Q: What are the target and the starting design?

A: The target is a YdhG-like domain-containing protein from Methanobacterium, possibly just one domain of it: MKKLPLRVDVQEYLTSYDLPQKKIALKIRKKIFDIDSDLDEEIKWNNLTYRKKRPLFGIVIHKNHINLEFWQGTLLKDPDNLIEGTGKKIRHYKIRHYKIRNEDDINIHLEDFIKQAISLDSKP

The starting design is an 88-residue minibinder: MSILERLLARARELAESPDPEVREKARRLLAMYESGRYSPGGEENATPESVLEYMEARGIDVDNPSVEDVLRVLAAVLPATPEERRRQ

Modelled complex:
């Protein structure tokens, strides 16, 4: 039995957003929990944020797309150059994102990035 | 003074900036803070601990943040209404 109610606070948060972005965000959210059901979800910094020991990634909803923002993004292996963003301070800025414009972008590449990000949390 | 209080104090200075874009942004952020209106999870954003975590994750200099960084951090940590979130 896997169909739990959507958290009330997440449901209220998503009323800020219209279709299709709301539907796409919920699908990304489901994929995240399918990969690792133990992630802590917070509504933080005005986004849906996912953490274990530290923040790992967040669903950032924009008008015409969604970014899955990776907090250790420079550490992700990305041979197909699917990760966007720049480090503005070479030593310190590590945020990168994967852009989701539609449901086709919720695919095996996104799953791989999520798994990589989670595996980085085991490091000190 | 907490990092949040320091950023707010800096924003009050920026609300008098000769740069109209900086001035308008700073005034808007201060109005958001003073309104006290919150969405789910918003109150947790506006703590010194949450601010520090956000700044460290972005590599922002906690001791000497740029004008752009002050405004960016406050925009991320201050509670927003649903309407305000849509503008982002």
């Amino acid at each position: 039995m896997k169909k739990l109610p959507l958290r009330v606070d997440v449901q209220e948060y998503l009323t800020s957003y219209d279709l299709p972005q709301k539907k796409i965000a919920l699908k990304i959210r489901k994929k995240i929990f399918d990969i690792d059901s133990d992630l802590d979800e917070e509504i933080k910094w005005n986004n849906l944020t996912y953490r274990k020991k530290r923040p790992l990634f967040g669903i950032v909803i924009h008008k015409n797309h969604i970014n899955l923002e990776f907090w250790q993004g420079t550490l992700l292996k990305d041979p197909d150059n699917l990760i966007e963003g720049t480090g503005k301070k070479i030593r310190h800025y590590k945020i990168r994102h994967y852009k989701i414009r539609n449901e086709d972008d919720i695919n095996i590449h996104l799953e791989d990035f999520i798994k990589q990000a989670i595996s980085l949390d085991s490091k000190p | 003074m907490s990092i949040l209080e320091r950023l707010l104090a800096r924003a009050r200075e920026l609300a008098e900036s000769p740069d109209p874009e900086v001035r308008e942004k700073a005034r808007r952020l201060l109005a958001m803070y003073e309104s006290g209106r919150y969405s789910p999870g918003g109150e947790e954003n506006a703590t010194p601990e949450s601010v520090l975590e956000y700044m460290e994750a972005r590599g922002i200099d906690v001791d000497n943040p740029s004008v752009e960084d002050v405004l960016r951090v406050l925009a991320a940590v201050l509670p927003a209404t649903p309407e305000e979130r849509r503008r982002q």

Everything said here about structures and binding comes from computation rather than measurement.

Q: How does the binder sit?

A: Its third helix lies against target Trp45, Trp71, Tyr93 and Ile95, forming salt bridges with target Lys44, Arg51 and Glu69. The backbone around the end of helix 4 hydrogen-bonds to target Asn46, and helix 5 reaches target Tyr13, Ser16 and Tyr17.

Q: Binder Arg86, in helix 5, hydrogen-bonds to the backbone of target Thr15 and Ser16. With Arg86→Lys, would binding suffer?

A: No, it is predicted to hold steady. Lys86 rests against Ser16 without those bonds, suggesting they matter little. The starting design remains the reference, the best so far, on which each variant is built.

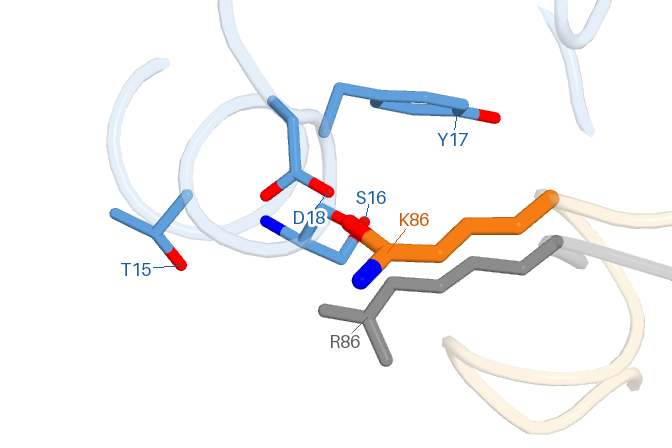
Arg86→Lys beside target Thr15, Ser16 and Tyr17, with the old side chain gray, the new one orange and target residues blue. These views use one predicted model apiece and draw its polar contacts as dashes; the discussion ignores those that don't recur across predictions.

Q: Binder Met32, in helix 2, has no stable contact, loop residue Asn45 packs against target Lys44 and Trp45 and bonds to the latter's backbone, and Ala57 meets target Trp71. How would Met32→Arg + Asn45→Asp + Ala57→Gly change the interaction?

A: It is predicted to strengthen it greatly, and this becomes the reference. Arg32 grazes target Asn46, Asp45 has no lasting contact, and Gly57 only brushes Trp71. Elsewhere, binder Ile60 gains target Tyr93 and binder Gln88 bonds to target Ile61's backbone. The binder may settle better overall, but no single substitution can take the credit.

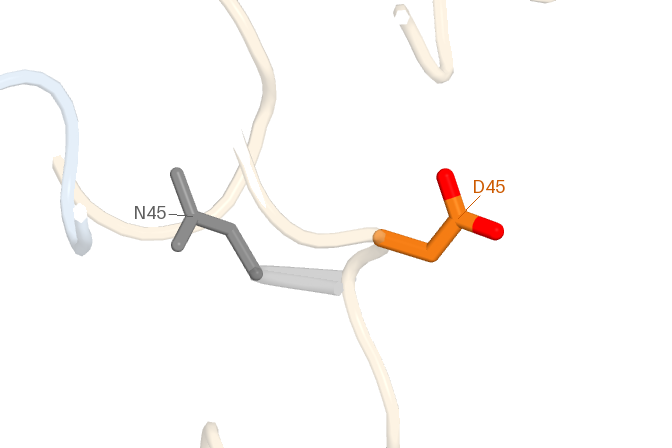
Asn45→Asp with the binders superimposed and no target residue near enough to draw.

Q: Binder Glu43 skims target Ile43 and Asn46, and Arg86 skims target Ser16. Arg58, in helix 3, pairs with target Glu69 and lies on Trp71, Tyr93 and Ile95. Is Glu43→Asp + Arg58→Ile + Arg86→Lys predicted to strengthen or weaken binding?

A: To weaken it sharply, leaving no reliable pose. Lys86 was tolerated earlier, so suspicion falls on the others. Short, branched isoleucine may fit poorly where a long side chain lay.

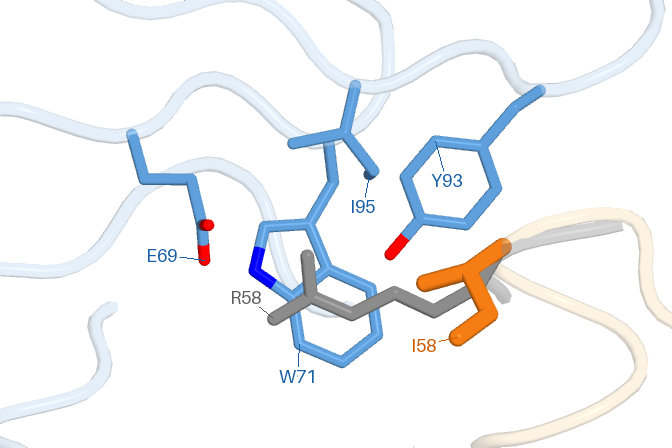
Arg58→Ile overlaid on the reference pose, with target Glu69, Trp71, Tyr93 and Ile95.

Q: Binder Arg72, in helix 4, shares target Tyr93 with Arg58. Would you expect Arg58→Pro + Arg72→Leu to loosen the hold?

A: Yes, the predicted hold loosens greatly, and the binder's placement becomes uncertain. Proline may distort helix 3, while leucine could alter the packing on Tyr93.

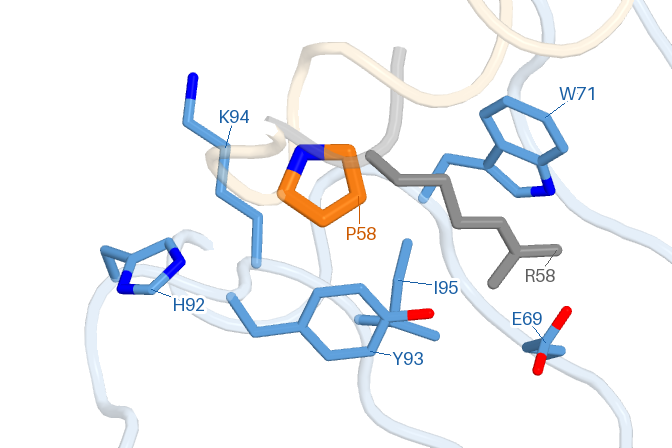
Arg58→Pro overlaid on the reference pose, with target Trp71, Tyr93 and Ile95.

Q: In the binder's loops, Glu43 has only glancing contacts, Glu44 has no steady ones, and Leu78's backbone bonds to target Asn46. Where does Glu43→Tyr + Glu44→Ile + Leu78→Tyr land relative to the reference?

A: Far below it in predicted binding, without a dependable pose. Bulkier side chains may reshape the loops near Asn46, though the cause is unresolved.

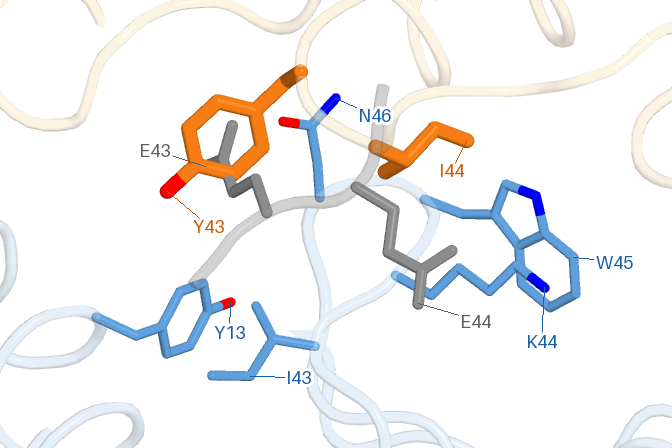
Glu43→Tyr + Glu44→Ile overlaid on the reference pose, with target Ile43, Lys44, Trp45 and Asn46.

Q: Binder Glu53, in helix 3, pairs with target Lys44 and Arg51 and rests on Trp45. Arg58 pairs with target Glu69, and Ile60 touches target Tyr93. Would binding suffer with Glu53→Asn + Arg58→Gln + Ile60→Val?

A: Yes, severely, by prediction, and no convincing complex emerges. Neutral amides cannot form those salt bridges, and valine offers less packing surface, so several losses may add up.

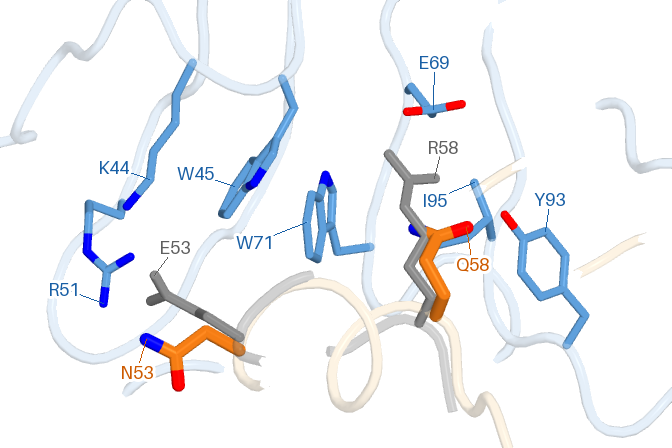
Glu53→Asn + Arg58→Gln overlaid on the reference pose, with target Lys44, Arg51, Glu69 and Trp71.

Q: Binder loop residue Pro79 brushes target Asn46, Ala80's backbone bonds to it, and Arg87 has no stable contact. How would Pro79→Glu + Ala80→Lys + Arg87→Ala change the interaction?

A: It is predicted to weaken it. The binder sits differently, with Glu79 against Asn46 and neither Lys80 nor Ala87 engaged. Losing proline's rigidity may let the loop rearrange.

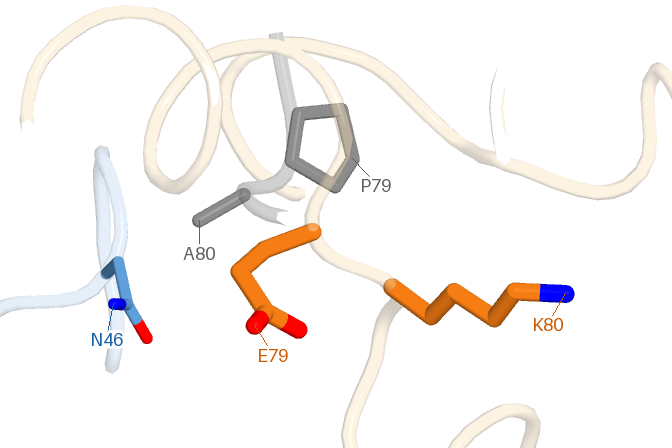
Pro79→Glu + Ala80→Lys beside target Asn46.

Q: Binder Ala76, in helix 4, also bonds to target Asn46 through its backbone. Should Ala76→Val strengthen or weaken binding?

A: It is predicted to weaken it drastically, with no trustworthy pose. This substitution stands alone, so the position itself is sensitive. Valine's extra bulk probably crowds a spot where the backbone must approach closely.

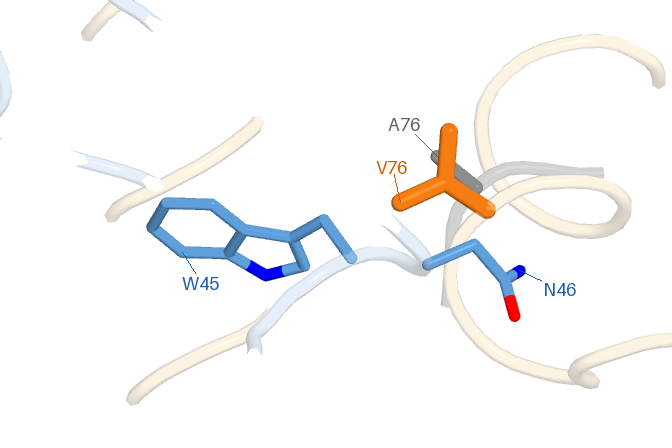
Ala76→Val overlaid on the reference pose, with target Trp45 and Asn46.

Q: Binder Tyr54, in helix 3, packs against target Trp45 and Trp71, while Gln88 bonds to target Tyr17 and Ile61's backbone. Would you expect Tyr54→His + Gln88→Ser to loosen the hold?

A: Yes, the modelled hold is much looser and the pose uncertain. Histidine offers the tryptophans a smaller, more polar ring, and serine may fall short of glutamine's partners.

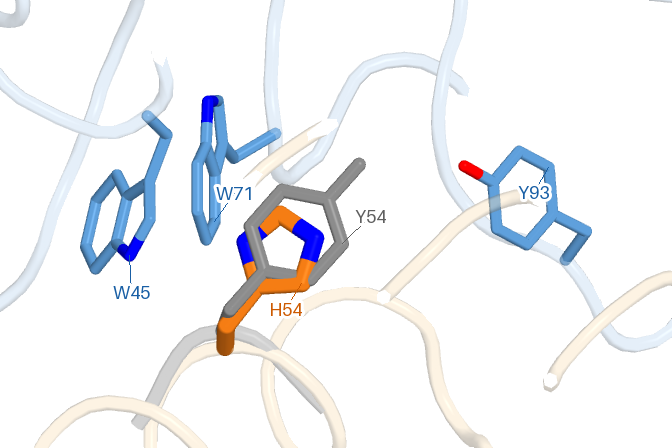
Tyr54→His overlaid on the reference pose, with target Trp45, Trp71 and Tyr93.

Q: With binder Tyr54 on those tryptophans and Pro79 grazing target Asn46, where does Tyr54→Arg + Pro79→Gln land?

A: Far below the reference, with no credible predicted pose. Arginine removes the aromatic ring and may bring positive charge near target Lys44 and Arg51. Losing the proline could also contribute.

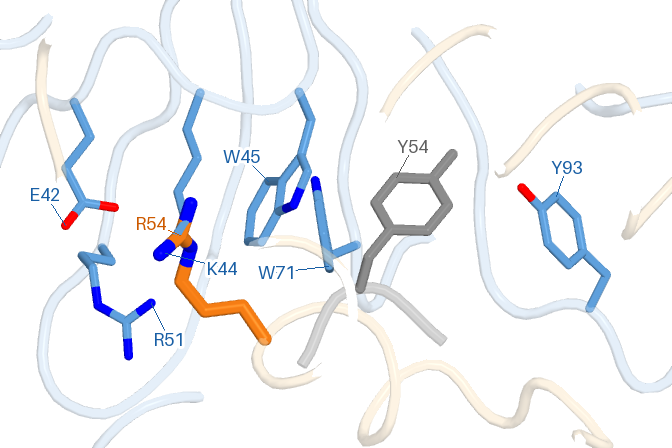
Tyr54→Arg overlaid on the reference pose, with target Lys44, Trp45, Arg51 and Trp71.

Q: Binder Ser50, in helix 3, hydrogen-bonds to target Trp45, Glu53 pairs with target Lys44 and Arg51, and Ala76 bonds to target Asn46. Would binding suffer with Ser50→Glu + Glu53→Ser + Ala76→Phe?

A: Yes, predicted binding falls steeply, and no clear pose remains. If valine crowds position 76, phenylalanine probably does too, and serine cannot replace Glu53's charge.

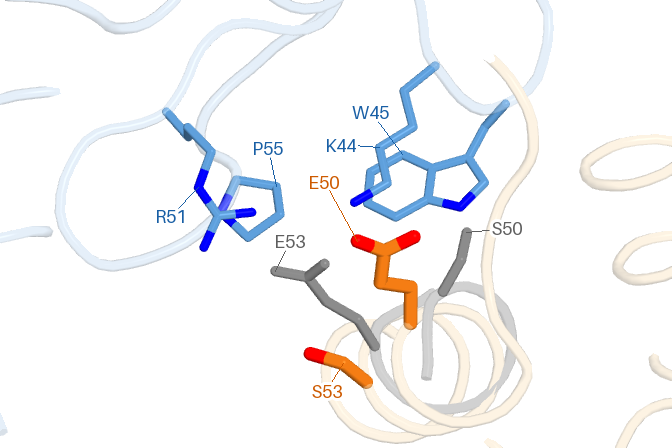
Ser50→Glu + Glu53→Ser overlaid on the reference pose, with target Lys44, Trp45 and Arg51.

Q: Binder Glu53 carries those salt bridges, and the backbones of Leu78 and Ala80 bond to target Asn46. How would Glu53→Asp + Leu78→Ile + Ala80→Val change the interaction?

A: It is predicted to weaken it greatly. Ile78 and Val80 keep their bonds, but Asp53 loses the salt bridges and merely skims target Trp45 and Trp71. Binder Ile60 also leaves target Tyr93, and Gln88 leaves target Ile61. Aspartate keeps the charge but seems to lack the reach.

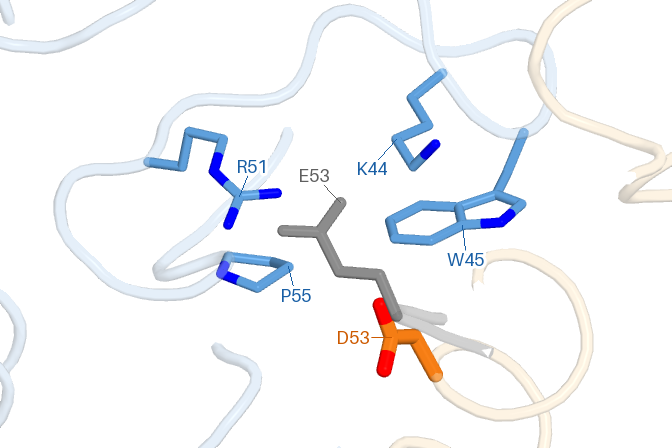
Glu53→Asp beside target Lys44, Trp45 and Arg51.

Q: Binder Arg58 spans target Glu69, Trp71, Tyr93 and Ile95, while Glu68, in helix 4, has no steady partner. Is Arg58→Lys + Glu68→Asp predicted to strengthen or weaken binding?

A: To weaken it heavily, leaving the placement in doubt. Both charges are conserved, yet lysine's compact charged tip may suit the aromatic patch poorly, or aspartate may unsettle helix 4.

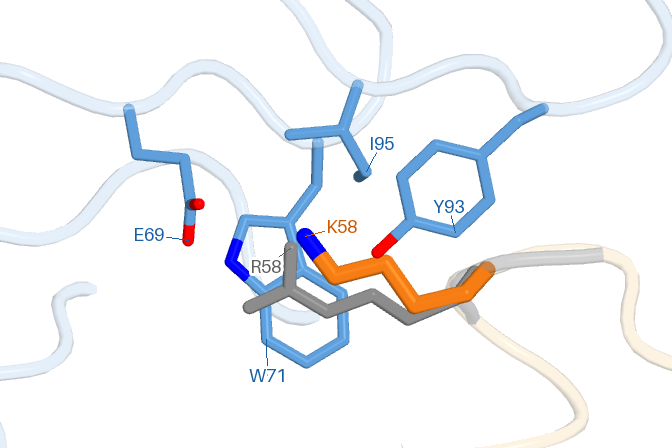
Arg58→Lys overlaid on the reference pose, with target Glu69, Trp71, Tyr93 and Ile95.

Q: Binder loop residue Gly42 grazes target Asp9, and Leu78 bonds to target Asn46. Would you expect Gly42→Lys + Leu78→Met to loosen the hold?

A: Yes, the predicted hold loosens. The pose shifts, and binder positions 75, 76, 78 and 80 lose their backbone bonds to Asn46. Lys42 ends up near target Arg7, so repulsion may contribute.

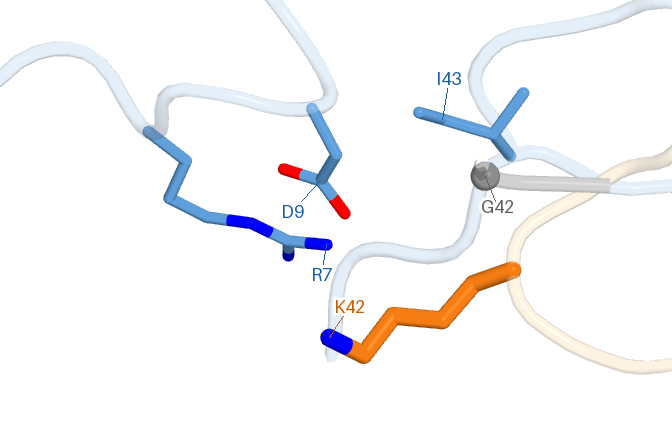
Gly42→Lys with the binders superimposed, beside target Arg7, Asp9 and Ile43.

Q: Binder Arg58 has its salt bridge to target Glu69 and its packing on Trp71, Tyr93 and Ile95. Where does Arg58→Met land?

A: Above the reference in predicted binding, and it takes over that role. Met58 packs against Tyr93 and Ile95, and binder Glu68 now meets Tyr93 too. The salt bridge is evidently dispensable. A flexible, unbranched, nonpolar side chain seems to suit this patch, which would fit the results with isoleucine, proline, glutamine and lysine, although each came with other substitutions.

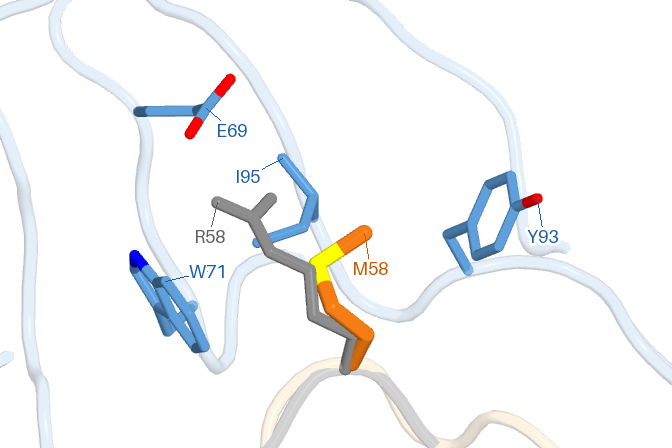
Arg58→Met beside target Glu69, Trp71, Tyr93 and Ile95.

Q: Binder loop residue Gly41 brushes target Ile43, and Glu44 has no lasting contact. Would binding suffer with Gly41→Ser + Glu44→Gly?

A: No, it is predicted to improve, making this the reference. Neither new residue steadily touches the target, but binder Asp45 gains a salt bridge to target Lys44. Altered loop flexibility may help Asp45 turn toward it.

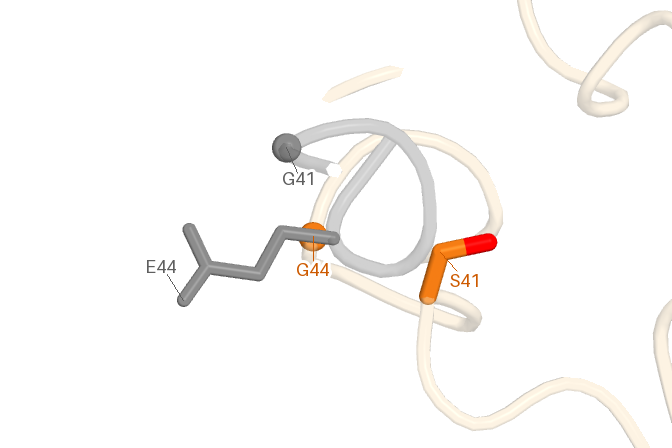
Gly41→Ser + Glu44→Gly with the binders superimposed and no target residue near enough to draw.

Q: Binder Asp45 now pairs with target Lys44, packs against Trp45 and bonds to its backbone, while Ser50 also bonds to that tryptophan. How would Asp45→Gln + Ser50→Pro change the interaction?

A: It is predicted to weaken it. Gln45 disengages, though Pro50 meets Lys44 and keeps a backbone bond to Trp45. Binder Arg86 gains target Tyr17, but Met58 loses its hold on target Trp71 and Lys94. The missing salt bridge is a plausible cause, though proline may share the blame.

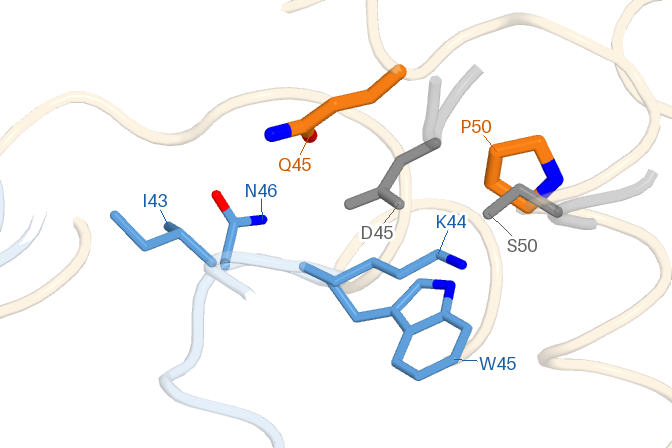
Asp45→Gln + Ser50→Pro beside target Lys44, Trp45 and Asn46.

Q: Which design comes out best?

A: The one carrying Met32→Arg + Gly41→Ser + Glu44→Gly + Asn45→Asp + Ala57→Gly + Arg58→Met. It is predicted to bind far better than the start, with a confidently modelled interface.

Its sequence is: MSILERLLARARELAESPDPEVREKARRLLARYESGRYSPSGEGDATPESVLEYMEGMGIDVDNPSVEDVLRVLAAVLPATPEERRRQ

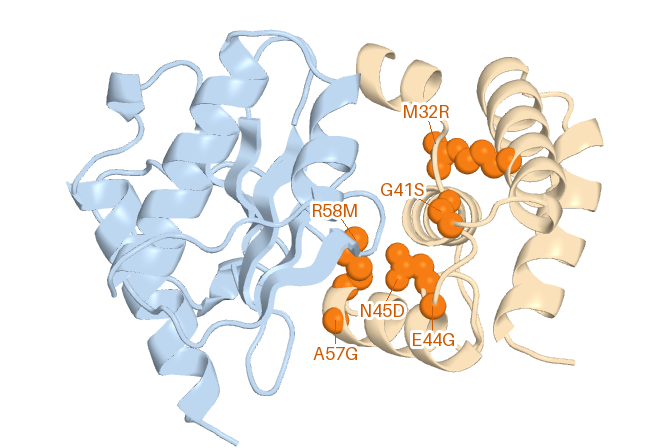
The whole final complex, with the target pale blue, the binder pale orange and side chains that differ from the start as orange spheres.

Q: What does this target want from a binder?

A: The predictions favor acidic residues facing target Lys44 and Arg51, with aspartate at binder position 45 and the longer glutamate at 53. They favor Ser50 bonding to target Trp45, aromatic Tyr54 against target Trp45 and Trp71, and flexible, nonpolar Met58 on target Trp71, Tyr93 and Ile95. Binder Ile60, Glu68, Asp69 and Arg72 surround that tyrosine.

Target Asn46 is held by the binder's backbone at 75, 76, 78 and 80, where a small residue at 76 is favored. Binder Arg85 covers target Tyr13, Ser16 and Tyr17, and Gln88 bonds to the target backbone at Ile61 and Lys63.

The clearest thing to avoid is bulk at binder position 76. On the weaker evidence of combined substitutions, the predictions also disfavor shortening or neutralizing Glu53, replacing Tyr54 or Pro79, and placing positive charge near target Arg7.